The target was guanylate kinase from Enterococcus: MNHCYLFIGPSGSGKTTLAEKAFNPEQKIISYTTRAPRENEEHGRDYYFVSKKEFKQMVNHDQFAEYDVYDDHFYGIAKSTLSEALAIGDCYDPITTTGFINLYRVFGEQMVPIWINISRETMITRLEKRASAGDLERRLAIFQEDQESLERLKKFPNLIEIDGETSLDSMLSQLRQALK

The starting binder was a nanobody, numbered sequentially along its chain: QVQLQESGGGLVQAGGSLRLSCTTSGFTSGIVILSWFRQAPGEEREFVGAINVVVERTDYADSVEGRFTISRDNAKNTFYLQMNSLKTEDTAVYYCARPFSSLGFSRDPDDMDVWGQGTQVTVSS

Computed backbone of the complex, before any changes:
């Protein structure tokens, strides 16, 4: 049975870096977004970039397994994207706690939550090196939302917890051990 | 999780109107569906209505259809429940809530993952 590994944790947790070290780029789930592509982003690689009209049509036809609003842009994971990826092999995506729960309701135990635990202090330290003040405030709010959701994640029997206070190599070893 | 805070409750005469507000805090705005519930003394929480902000659709309980309207002010991260033609039966504590799932409307309180603290609405005859 192939699985989708869903990495949950705040910015600065190392979740994206850990995921990219553990998996090949082609294993990443590609989401839909109504946000305009950035200079180095490509349709079908980074996101499927669609209009708000196209996105709403997909919602009305029940094509999303999960969708959300962030910073006035829509984001969604298509049911077909996940089904096709799982038919080929294991896949992964960084996601929120709520996003994972919604995917689990559709796909069940094939959705494997991976929680990266860091302290608020560690997150602040890592983010201050690369974030603007306004971006930091927003990321702190997201951090608190995700931490408050951890108790809900513990109800899922397949939860994998990773100590994000350790090195990337240690986190990768923890993950590979949990996947045996 | 999103934090929700209701305001605007109070005492109003039957036939009158009242507008409740539900605001979110901070920069975390992951609300696709916002639902309103109410609880009269000695009763269970009862669905009032909900809005999906992506497709701009609403769902209302039969008891309030045509009298209550849900809207939002995206710039202020605020949702509104406009209550018109109020009846004594509308007396309750009103709550806003966010469901776990964005895939469809749910009228079941157990499908909500975030609740506000509630605001009292009292309709006098």

All structures and outcomes described here are computed predictions, plausible but untested by experiment.

The first step, N52T/S101E, changed the binder's CDR2 and CDR3, and predicted binding was far weaker. Binder N52 had donated or accepted a hydrogen bond at target Y67, while S101 had only grazed target N102 and R105. The variant could not be placed reliably on the target. Shortening residue 52 may have broken its bond, but the effects of the two substitutions could not be separated, and neither was kept.

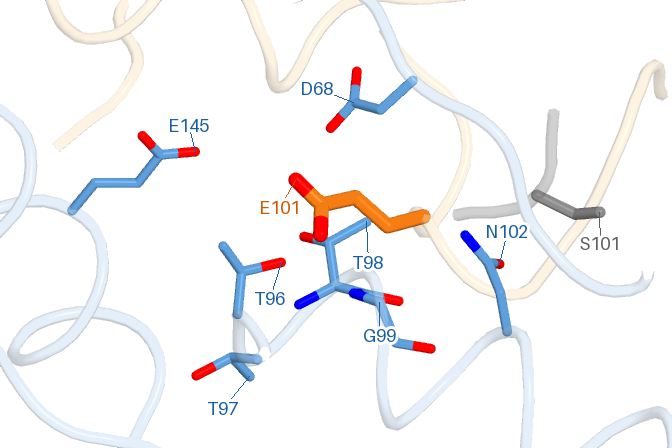
S101E, with the variant laid onto the earlier design's pose, shows the old side chain in gray, the new one in orange and target residues including D68, T98 and N102 in blue. Only one of the repeated predictions is pictured each time, with dashes for its possible hydrogen bonds; the discussion ignores those that don't recur across predictions.

F100I, in CDR3, gave higher predicted affinity. The phenylalanine had rested against I101 and R105 of a target helix, with a backbone hydrogen bond to N102, whereas the isoleucine showed only the packing against I101. These contacts did not explain the gain, although a smaller hydrophobic side chain may have fitted more easily beside the helix. F100I was carried forward.

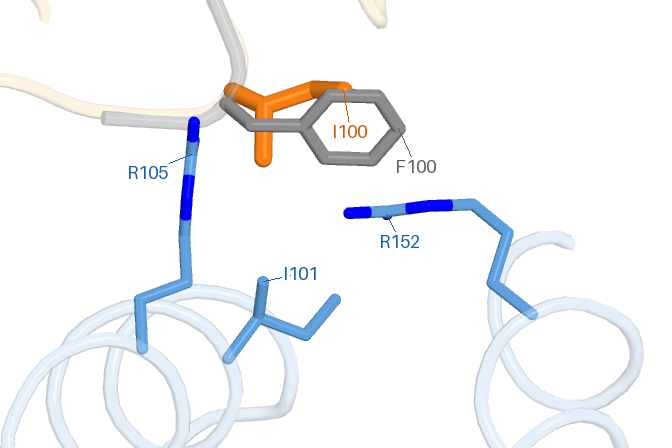
F100I is shown with target I101, R105 and R152.

With G30M in CDR1, the design was far inferior by the score to the best design so far. The backbone of binder G30 had been hydrogen-bonded to that of V69 in a target strand, and the methionine variant had no dependable binding mode. Glycine, which lacks a side chain, probably permitted the close approach or loop shape needed for this pairing, and it was retained.

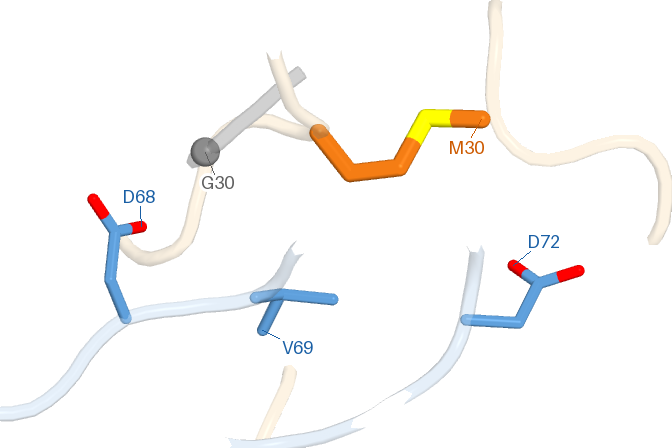
G30M is shown beside target D68, V69 and D72.

S102T, in CDR3, left predicted affinity essentially unchanged. Threonine preserved the backbone hydrogen bond and the packing with target Y67, but lost the bond from the serine hydroxyl to the Y67 backbone. That bond therefore seemed dispensable, or its loss was offset. The best design so far kept its serine.

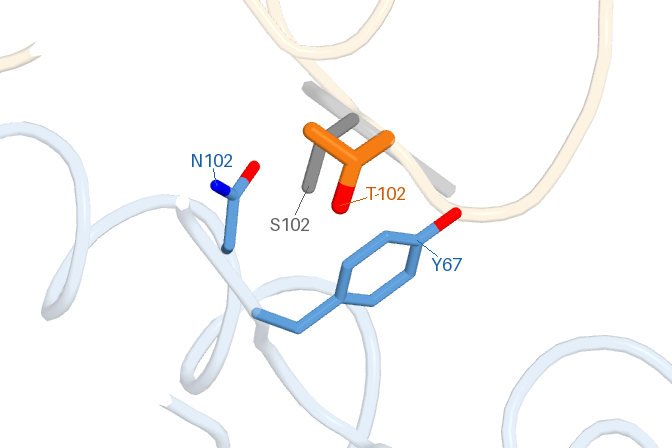
S102T is shown with target Y67 and N102.

Predicted binding was stronger after T28R in CDR1. Threonine had lain against target I142; arginine only brushed target Y70, T96 and E145, while binder F27 took up the contact with I142. A positive charge near the acidic E145 may have helped, as may the new packing by F27. T28R joined F100I in the best design so far.

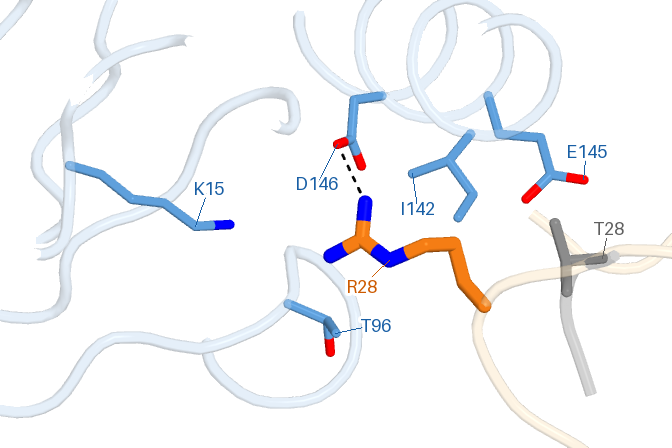
T28R is shown among target K15, T96, I142, E145 and D146.

The next step combined S101A/D113E in CDR3, and predicted affinity was lower. Binder A101 packed against target R105, and E113 preserved the salt bridge to target R152. Nearby, binder S102 traded its backbone bond and packing with target Y67 for a backbone bond to target N102, and binder L103 reached target E66. The loop thus appeared to shift, but the cost could not be assigned to either substitution, and both were dropped.

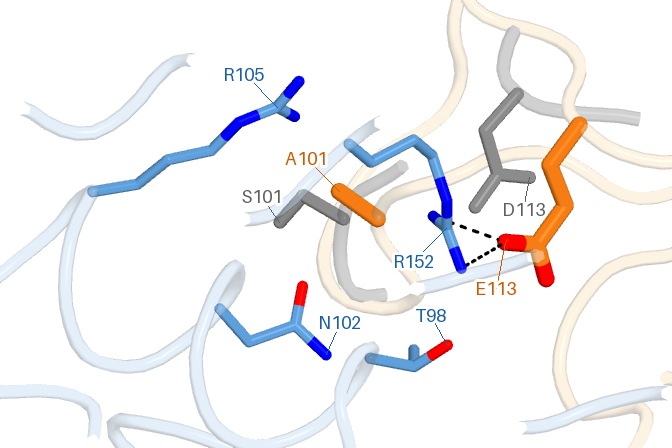
S101A/D113E is shown with target T98, N102, R105 and R152.

N52I/L103A, spanning CDR2 and CDR3, made predicted binding much weaker and was discarded. No credible complex emerged for this variant. Isoleucine could not reproduce the side-chain hydrogen bond from binder N52 to target Y67, and alanine lacked the reach with which L103 had covered target A65 and Y67. Either loss around the tyrosine could have been responsible.

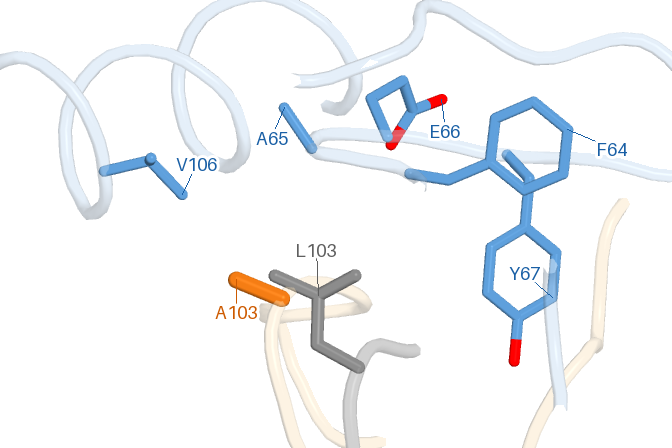
L103A is shown with target F64, A65, E66, Y67 and V106.

S101R, in CDR3, proved far inferior by the score. Where serine had made only glancing contact, arginine lay against target R105 and brought two positive charges together. Binder S102 again lost its backbone bond and packing with target Y67, and gained a hydrogen bond to target N102. Repulsion from R105 was a likely cause of the decline, and the substitution was not kept.

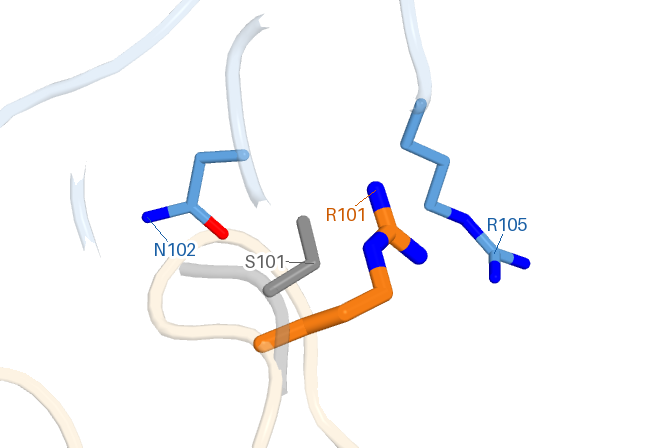
S101R is shown next to target N102 and R105.

V54I, in CDR2, lowered predicted affinity. Valine had nestled against the aromatic target residues F55, Y67 and F74, and isoleucine touched all of these as well as V69. The added contact brought no benefit, perhaps because valine already filled the space and a further carbon crowded it. Valine stayed.

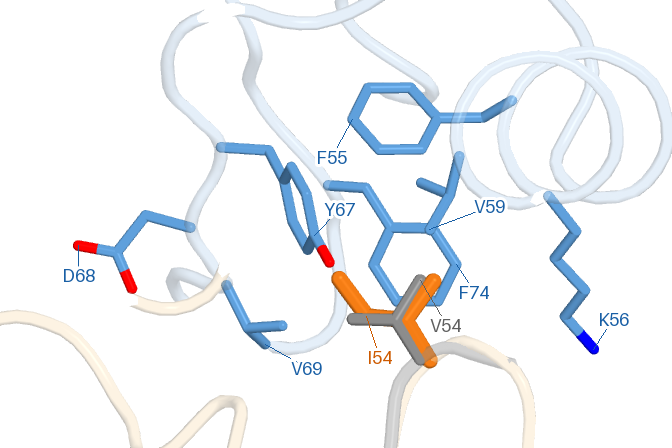
V54I is shown with target residues including F55, Y67, V69 and F74.

After V32F in CDR1, predicted binding was far weaker. Binder V32 had sat against the target strand at Y67, D68 and V69, but with phenylalanine the nanobody found no well-defined position. The ring was probably too large for this closely packed site, and the variant was set aside.

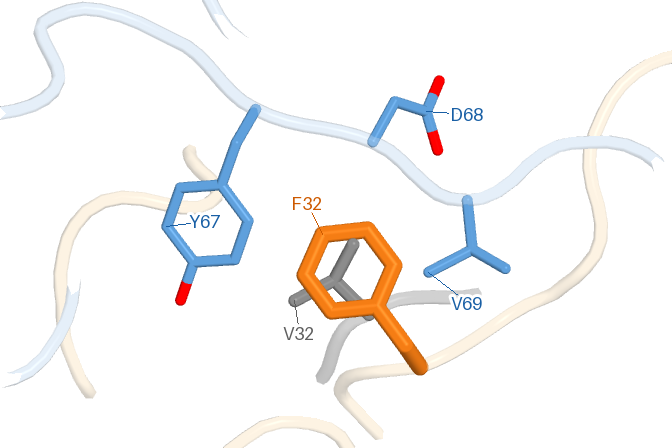
V32F is shown against target Y67, D68 and V69.

The CDR3 pair I100W/D113G gave much lower predicted affinity. In the best design so far, binder I100 showed a backbone hydrogen bond to target N102; tryptophan instead spread across target I101, S149 and R152. Glycine at 113 gave up the salt bridge to R152 and made no lasting contact. Binder F27 also left target I142, while L103 gained contact with target N102. Excess bulk, the missing charge or both could have accounted for the result, and neither substitution was retained.

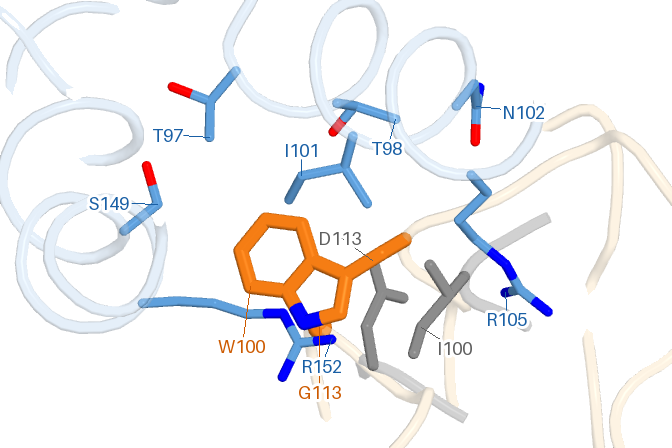
I100W/D113G is shown with target residues including I101, N102, S149 and R152.

R28E reversed a charge in CDR1 and was inferior by the score. Glutamate still skimmed target Y70 and T96, but the light contact with E145 disappeared. Since arginine had now outperformed both a neutral and an acidic residue, the position appeared to respond to the target's nearby negative charge. R28 was kept.

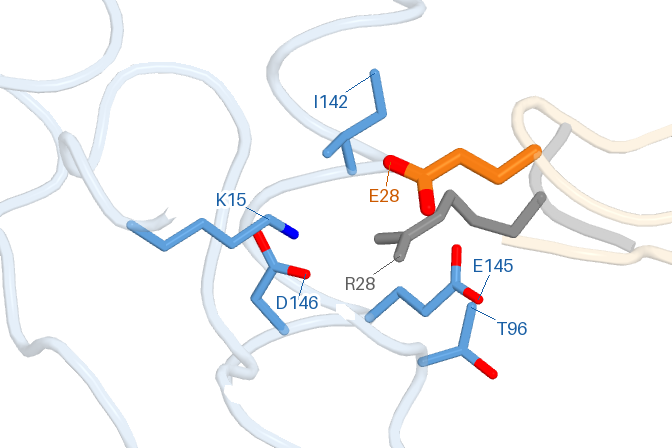
R28E is shown among target K15, T96, I142, E145 and D146.

G30L/V32I, both in CDR1, led to much weaker predicted binding. Binder L30 leaned on target V69 but lacked the backbone pairing that glycine had made, while I32 met the same strand residues as valine. Elsewhere, binder V55 gained contact with target N60, and S102 ceased to pack against target Y67. Added bulk at either position may have disturbed the fit along the strand, and the pair was dropped.

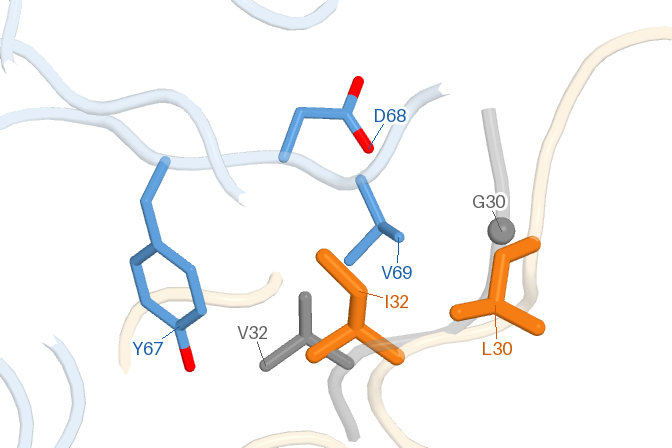
G30L/V32I is shown with target Y67, D68 and V69.

Predicted affinity was lower with V32T in CDR1. Threonine, similar in size to valine, stayed against target Y67 but replaced the packing at D68 and V69 with hydrogen bonds to D68 and the V69 backbone. Binder R28 also settled against target Y70. The new bonds may not have repaid the cost of removing water from a hydroxyl and losing nonpolar contact. Valine was retained.

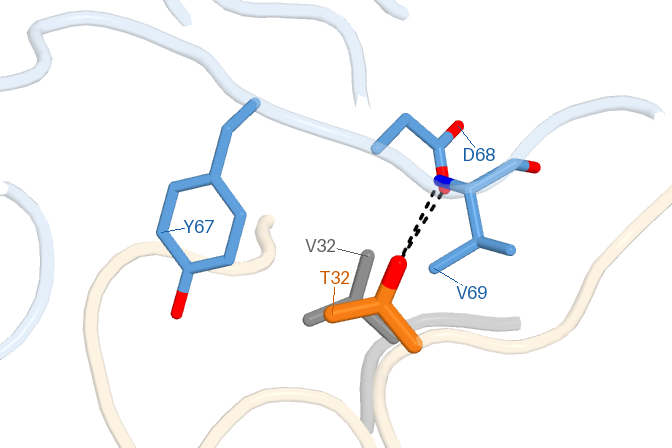
V32T is shown beside target Y67, D68 and V69.

S101I/S102T, in CDR3, produced stronger predicted binding. Binder I101 packed against target I101, N102 and R105, engaging a helix that serine had scarcely reached. T102 relinquished the contacts that serine had made with target Y67 and formed a backbone hydrogen bond to target N102. Because S102T alone had been neutral in an earlier design, the uncharged bulk of isoleucine was a plausible source of the gain, although the two may have acted together. The result also suggested that losing the contacts between residue 102 and Y67 was not harmful in itself. Both substitutions were carried forward.

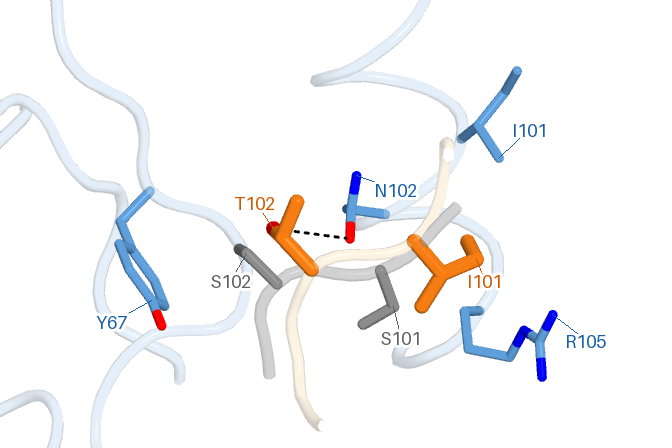
S101I/S102T is shown with target Y67, I101, N102 and R105.

V32I, made alone in CDR1, was far inferior by the score and was not adopted. Valine in this design touched target Y67 and D68; isoleucine added V69, but binder V54 lost its contact with target F55. Even one extra carbon at position 32 may have been enough to displace the neighbouring CDR2.

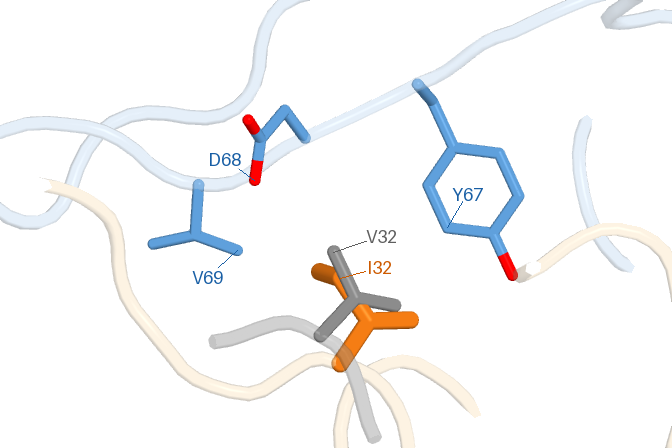
V32I is shown against target Y67, D68 and V69.

The best design overall carried T28R/F100I/S101I/S102T: QVQLQESGGGLVQAGGSLRLSCTTSGFRSGIVILSWFRQAPGEEREFVGAINVVVERTDYADSVEGRFTISRDNAKNTFYLQMNSLKTEDTAVYYCARPIITLGFSRDPDDMDVWGQGTQVTVSS

Its predicted affinity was far higher than that of the starting nanobody, and its interface was modelled with moderate confidence. In this complex, binder R28 formed salt bridges with target E145 and D146, supporting the electrostatic reading of that position.

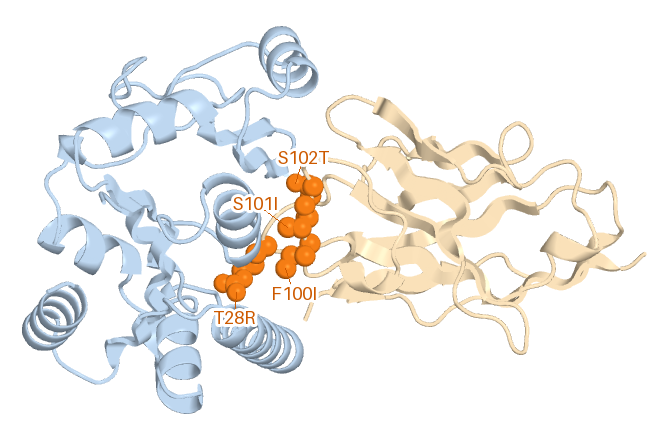
The whole final complex is shown with the target in pale blue, the binder in pale orange and the side chains of T28R/F100I/S101I/T102's parent substitution S102T as orange spheres.

Taken together, the predictions favored a binder that fitted closely around the target strand from Y67 to V69. Glycine at binder position 30 paired with its backbone, valines at 32 and 54 supplied compact nonpolar packing, and N52 and L103 offered a hydrogen bond and hydrophobic cover to Y67, although those two were only changed alongside other residues. Against the target helix bearing I101, N102 and R105, the preferred combination was isoleucine at binder positions 100 and 101 with threonine at 102. Complementary charges completed the interface, with arginine at 28 facing target E145 and D146 and, less directly tested, aspartate at 113 near target R152. The predictions disfavored bulky replacements for G30, enlargement of V32 or V54, a polar residue at 32, and like charges, whether positive at 101 or negative at 28. Additional contacts alone were a poor guide to predicted affinity, which seemed to depend more on matching size and charge to each site.